The starting design is a 114-residue nanobody modelled against a bacterial hemoglobin. Nothing here was made or tested in a laboratory, so structures and binding outcomes alike are computed.

Target sequence: MTPQQVSLIRRQFGIVAERKDDFAAAFYDALFYVDPTLRPLFPADMRPARQQFVKALAHAILALDDLDAVIEDVRALGLRHVGYGAEPDQDNVVGEALLSALAETLGEAFDGSAQAAWALAYGTMTDVMAGPAAGVPRLHA

Starting design: DVQLQESGGGLVQAGGSLRLSCAASGSTSSIVVMGWWRQAPGKEREFVARIDNGGYKLLADSVKGRFTISIDSAENTLALQMNRLKPEDTAVYYCFAFYFRRYWGQGTQVTVSS

A model of the two together, with the target as the first chain:
Amino acid sequence: MTPQQVSLIRRQFGIVAERKDDFAAAFYDALFYVDPTLRPLFPADMRPARQQFVKALAHAILALDDLDAVIEDVRALGLRHVGYGAEPDQDNVVGEALLSALAETLGEAFDGSAQAAWALAYGTMTDVMAGPAAGVPRLHA
Amino acid sequence: DVQLQESGGGLVQAGGSLRLSCAASGSTSSIVVMGWWRQAPGKEREFVARIDNGGYKLLADSVKGRFTISIDSAENTLALQMNRLKPEDTAVYYCFAFYFRRYWGQGTQVTVSS
């Protein structure tokens, strides 16, 4: 990622953070739409999960050049902690939900450059989640 | 959606070379990373190499100096040049593309005989 891409993501996360409740709601709505089998894995009151997701994302965005330092926040963005994602394609639902929530929250600000920057940032987070056990070398921002 | 088609796999003797290709079609303009993973019998899928849309390349330590990754953006074709092949490189090689999710090809078999 370039310094310009990191700056863009952090600036746009400022917009996301101002609308954090709506953003997190959009994320989980999209997640359960993409895979309804996830809904029983979560409690009826989604407020704690929404707050944790935004907090984890904020920590990852602030530490894009050192995601290992916030590895527990990076892992919290995934679904392994609720027993989901054993198959290679199952963890794709997080990326799809994130894309949907960003597009809804950012609107016209989510242009081609923003889409590429956020995609690379999320891709770096998933590489860190996979880690050395999958043969993925450590990445530097 | 993105569709990926691998080609170029086969049987080769140790020390030989193969060139894998992956053709991408569909909604490819958004793709930010392309690359290769492989899976040997009885093992989990492991990373081989990737290239991002800025040209930054990353290769697994086990293939550095032997494998080269490249992309022809005009043809949307990813290539993996594999030199000095070893029996340990025997696996199904999967092309992937990434845009918030991973898209996978069906895989191509590479068999390196001793």

Numbering runs sequentially along each chain, without an antibody scheme. The binder's CDR3 lies across target helices, with Phe100 among Gly95, Leu98, Leu99, Leu102, Phe110, Trp118, Ala119 and Tyr122. Binder Arg101 forms a salt bridge with target Glu96, while binder Arg50 and Arg102 pair with target Asp127. The binder's framework meets the target from Ala134 to Pro137.

## Mutant 1: position 58

Would Leu58Gln bind the target less well than the starting design? Yes, it is predicted to bind less well.

In CDR2, Leu58 rests against Pro137 and Leu139 in a target loop. Glutamine keeps both contacts and adds a hydrogen bond to the backbone of target Arg138. That bond apparently does not repay placing a polar amide against nonpolar neighbours. Leucine stays.

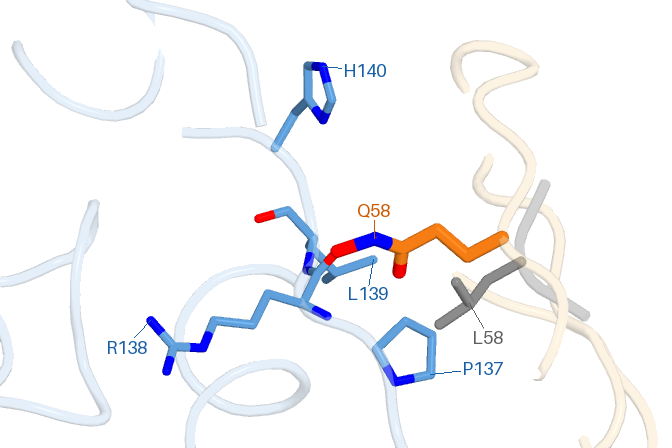
Leu58Gln beside target Pro137, Arg138 and Leu139, with the old side chain gray, the new one orange and target residues blue. Dashes in these pictures mark polar contacts in a single prediction; some don't hold up in repeat predictions, and the text doesn't count them.

## Mutant 2: position 33

Rank Val33Phe against the running best: which binds more strongly? The mutant appears stronger in the prediction.

Val33, in CDR1, only grazes target Leu120. Phenylalanine settles against both Leu120 and Gly123, although binder Tyr99 loses its packing with target Gln115. Glycine leaves room on a helix surface, which the ring probably fills. This becomes the running best.

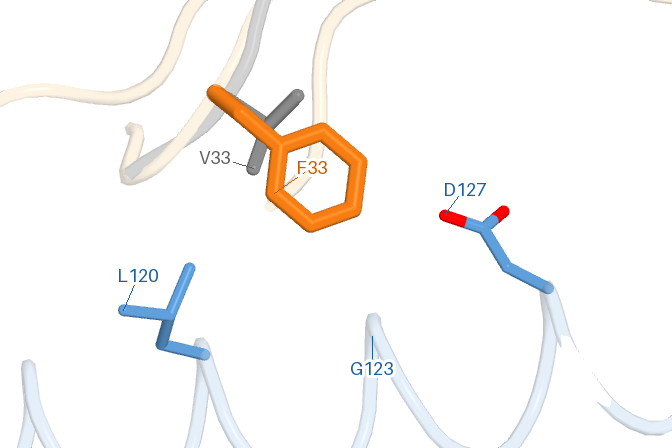
Val33Phe with target Leu120, Gly123 and Asp127.

## Mutant 3: position 100

Does Phe100Tyr help, hurt or make no difference? It is predicted to hurt badly.

The CDR3 phenylalanine sits in a largely nonpolar target pocket that includes Leu98, Leu99, Leu102 and Trp118. With tyrosine, no reliable bound arrangement emerges. The added hydroxyl may lack room or a hydrogen-bond partner, and Phe100 is kept.

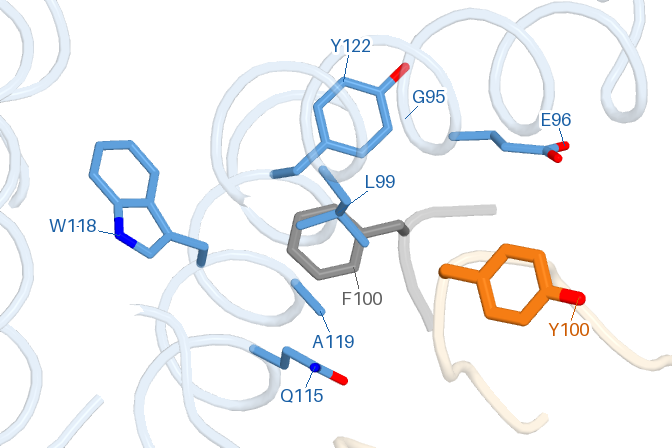
Phe100Tyr among target Gly95, Leu99, Trp118, Ala119 and Tyr122.

## Mutant 4: positions 52 and 101

Is Asp52Thr/Arg101Ser likely to harm binding? Yes, the predicted harm is large.

Asp52 in CDR2 only brushes target Leu120, whereas Arg101 in CDR3 lies against target Asn92 and pairs with Glu96. The mutant cannot be placed with confidence. Serine is too short and uncharged to replace that salt bridge, a plausible cause, but the two changes cannot be separated. Neither is kept.

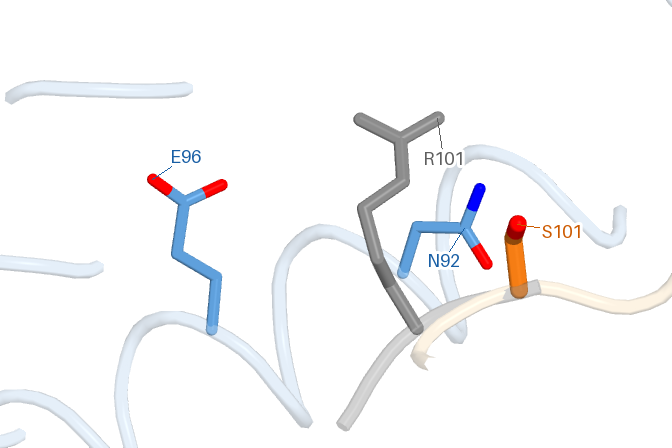
Arg101Ser with target Asn92 and Glu96.

## Mutant 5: positions 58 and 99

True or false: Leu58His/Tyr99Gly changes binding very little. False; predicted binding deteriorates sharply.

Histidine puts a polar ring where Leu58 meets target Pro137 and Leu139. Glycine removes the CDR3 side chain that hydrogen-bonds to target Gln115 and covers Ala119, and may loosen the loop. Either could explain why the model finds no dependable fit, and both are dropped.

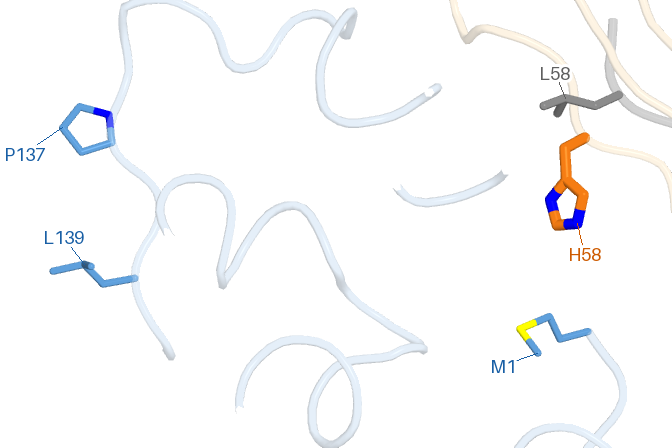
Leu58His near target Pro137 and Leu139.

## Mutant 6: positions 33 and 55

Would Phe33Val/Gly55Arg bind less well than the running best? Yes, far less well by prediction.

Returning to valine gives up the ring's contact with target Gly123 and most of that with Leu120. Position 55, in CDR2, makes no lasting target contact with either residue. The binder shifts, its framework Trp37 and Phe47 leaving target Ala134 and engaging Asp127. Mutant 2 suggests the reversion explains some of the loss, but arginine's share is unknown. The running best stands.

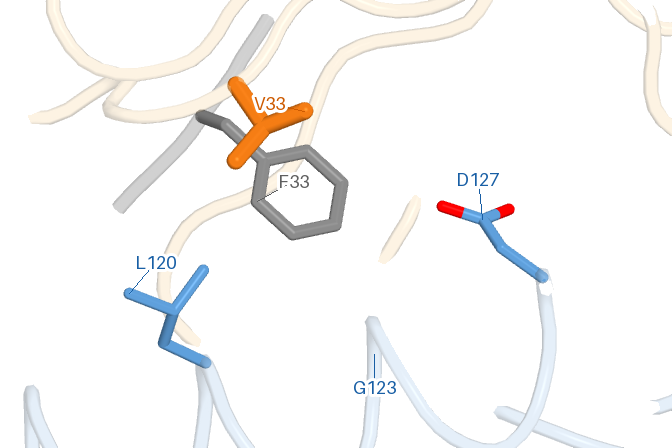
Phe33Val with target Leu120, Gly123 and Asp127.

## Mutant 7: position 100

Which binds more strongly, Phe100Gly or the running best? The running best, by a wide predicted margin.

Glycine leaves nothing to fill the target pocket around Leu98, Leu99 and Trp118, and the complex becomes uncertain. Together with the tyrosine result, this suggests the pocket needs a bulky, wholly nonpolar occupant. Phe100 remains.

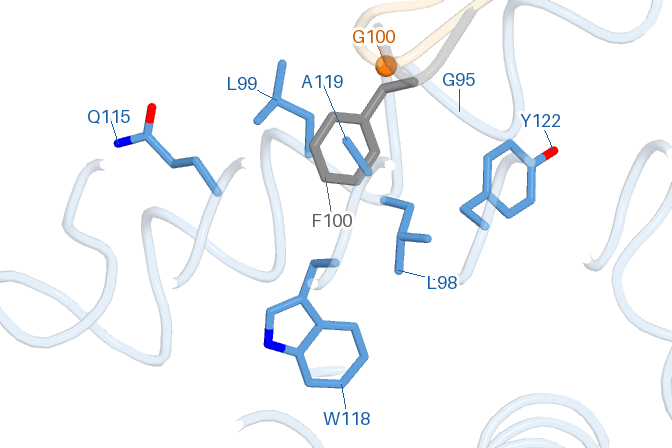
Phe100Gly laid onto the earlier design's pose, with target Leu98, Leu99, Trp118 and Tyr122.

## Mutant 8: position 32

Rate Val32Thr: helpful, harmful or neutral? Very harmful, according to the prediction.

Val32 in CDR1 touches target Ala116, Ala119 and Leu120. Threonine has nearly the same shape but swaps a methyl for a hydroxyl, and loses Ala116. Burying that hydroxyl against a nonpolar patch may be costly, though the contacts alone hardly explain so large a drop. Valine stays.

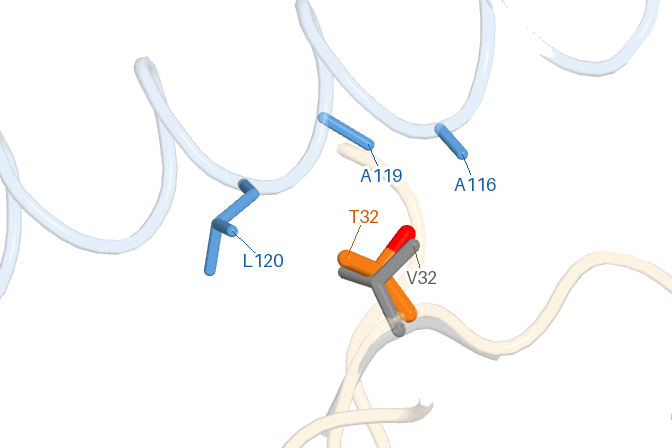
Val32Thr against target Ala116, Ala119 and Leu120.

## Mutant 9: position 98

Is Phe98Leu likely to be harmful? Yes, binding is expected to suffer greatly.

Phe98 in CDR3 lies against target Tyr122 and Gly123. Leucine loses Tyr122 and only skims Ala119 and Gly123. The binder also moves, and its Phe47 parts from target Gly135. Being nonpolar seems insufficient here without the ring's reach and flat shape, so phenylalanine is retained.

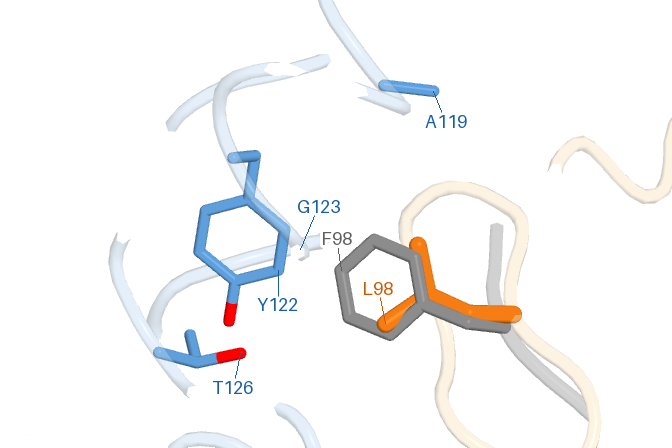
Phe98Leu with target Ala119, Tyr122 and Gly123.

## Mutant 10: position 58

True or false: Leu58Trp makes little difference to binding. False; computed binding weakens.

Despite its size, tryptophan holds no consistent contact with the target, abandoning Pro137 and Leu139. Binder Arg50 gains a hydrogen bond to target Thr124, while binder Arg101 loses packing with target Glu96. Given the glutamine result, this spot seems to prefer a nonpolar side chain of moderate size. Leu58 is kept.

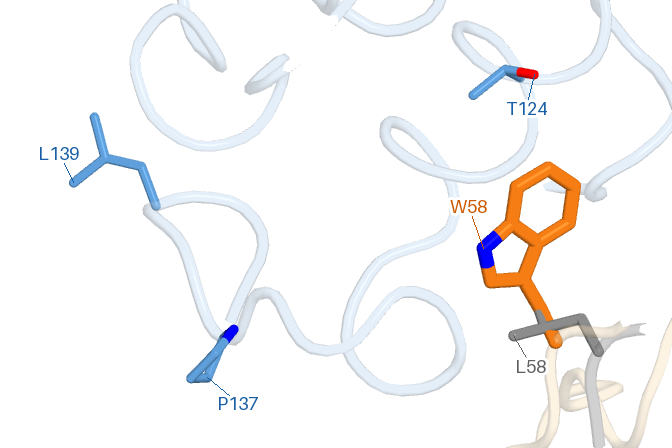
Leu58Trp with target Thr124, Pro137 and Leu139.

## Mutant 11: positions 33 and 101

Would Phe33Asp/Arg101Lys bind less well than the running best? Yes, it is predicted to be much weaker.

Aspartate replaces the ring over target Leu120 and Gly123 with a negative charge, not far from target Asp127. Lysine keeps the positive charge that faces target Glu96, but has a different reach and geometry. No trustworthy complex results. Aspartate looks the harsher change, though neither is isolated, and both are discarded.

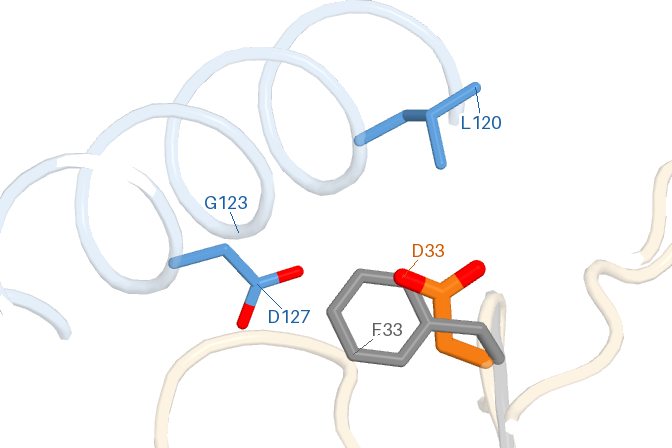
Phe33Asp laid onto the earlier design's pose, with target Leu120, Gly123 and Asp127.

## Mutant 12: positions 53 and 99

Rank Asn53Ile/Tyr99Phe against the running best. The mutant comes out stronger in the model.

Asn53 in CDR2 has no regular target contact, while isoleucine lightly touches target Ala116 and Leu120. Phe99 gives up tyrosine's hydrogen bond to target Gln115, but lies against that residue and still covers Ala119. Both changes make the surface facing this helix more nonpolar, which may explain the gain, although neither can take the credit alone. Both join the running best.

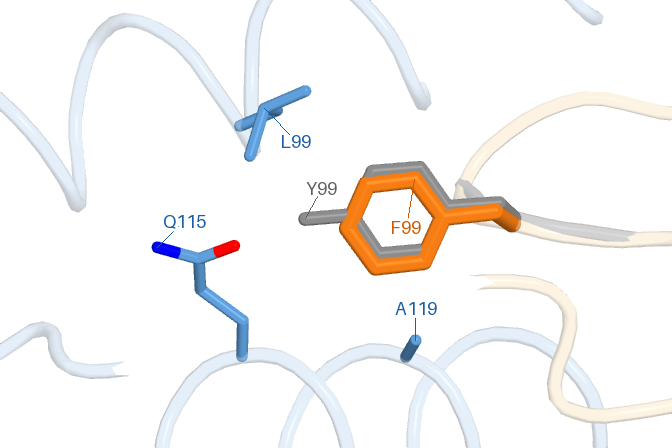
Tyr99Phe with target Leu99, Gln115 and Ala119.

## Mutant 13: positions 98 and 102

Does Phe98Tyr/Arg102Ala help, hurt or leave binding alone? The prediction is that it hurts severely.

Tyrosine adds a hydroxyl to the ring beside target Tyr122 and Gly123. Alanine removes the CDR3 side chain that hydrogen-bonds to target Thr126 and forms a salt bridge with Asp127. The model cannot settle on a placement. Losing those polar links is a plausible reason, but the hydroxyl may contribute, and neither change is carried forward.

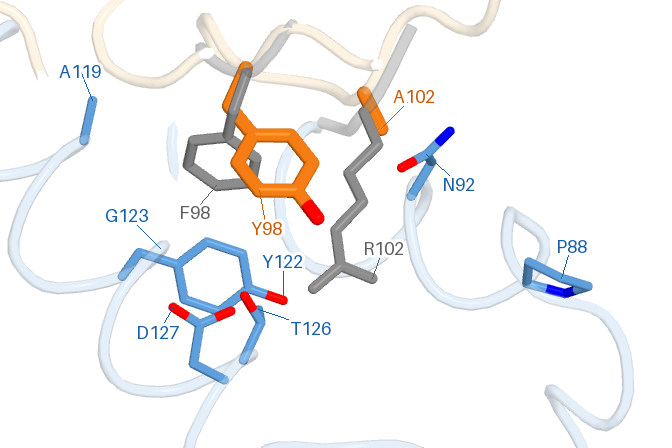
Phe98Tyr/Arg102Ala laid onto the earlier design's pose, with target Tyr122, Gly123, Thr126 and Asp127.

## Mutant 14: position 99

Is Phe99Val likely to harm binding? Yes, the expected loss is large.

Phe99 spans target Gln115 and Ala119, and with valine the binding mode is left in doubt. A short, branched side chain probably cannot cover that surface, and may reshape CDR3 next to Phe100. Tyrosine and phenylalanine both support a defined complex, suggesting that the ring matters. Phe99 stays.

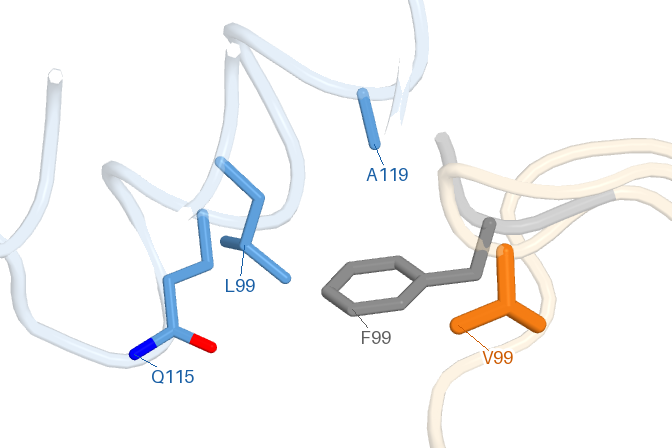
Phe99Val with target Leu99, Gln115 and Ala119.

## Mutant 15: position 54

True or false: Gly54Asn changes binding very little. False; predicted binding improves.

Gly54 in CDR2 makes no sustained target contact. Asparagine reaches the target's N-terminal region, touching Thr2 and hydrogen-bonding to Gln5. Binder Ile53 now sits firmly against target Leu120 and binder Phe100 gains target Tyr122, while binder Arg45 loses target Pro88. The amide seems to suit these polar neighbours, and the change is kept.

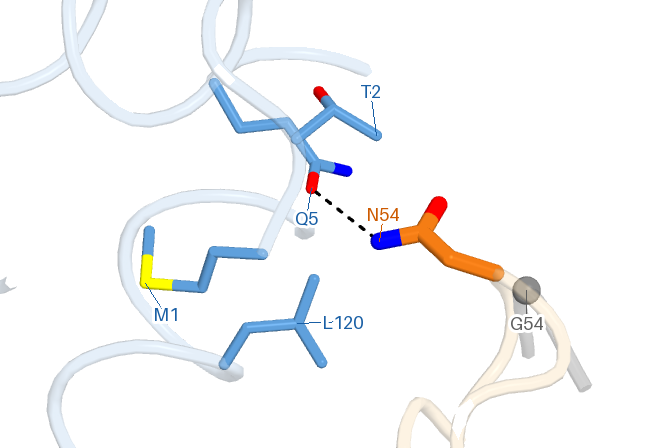
Gly54Asn with target Thr2, Gln5 and Leu120.

## What the target wants

The best design overall is mutant 15, carrying Val33Phe/Asn53Ile/Gly54Asn/Tyr99Phe. It has a confidently modelled interface and is predicted to bind far better than the starting design.

Final design: DVQLQESGGGLVQAGGSLRLSCAASGSTSSIVFMGWWRQAPGKEREFVARIDINGYKLLADSVKGRFTISIDSAENTLALQMNRLKPEDTAVYYCFAFFFRRYWGQGTQVTVSS

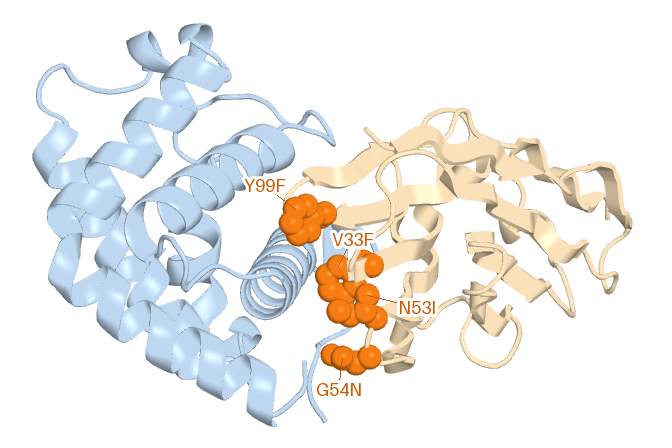
The final complex, with the target pale blue, the binder pale orange and side chains that differ from the start as orange spheres.

The predictions favor a nonpolar core against the target helix running from Gln115 to Gly123. The binder supplies it with Phe100 in the leucine-lined pocket, aromatic rings at 33, 98 and 99, and Val32. Ile53 adds to this surface, although it arrives only together with Phe99.

Around that core, they favor binder Leu58 against target Pro137 and Leu139, and binder Asn54 beside target Thr2 and Gln5. Binder Arg50, Arg101 and Arg102 meet the target's acidic residues and look worth keeping, though none is changed on its own.

The predictions argue against hydroxyls at binder positions 32 and 100, smaller side chains at 98, 99 and 100, and polar or oversized replacements at 58.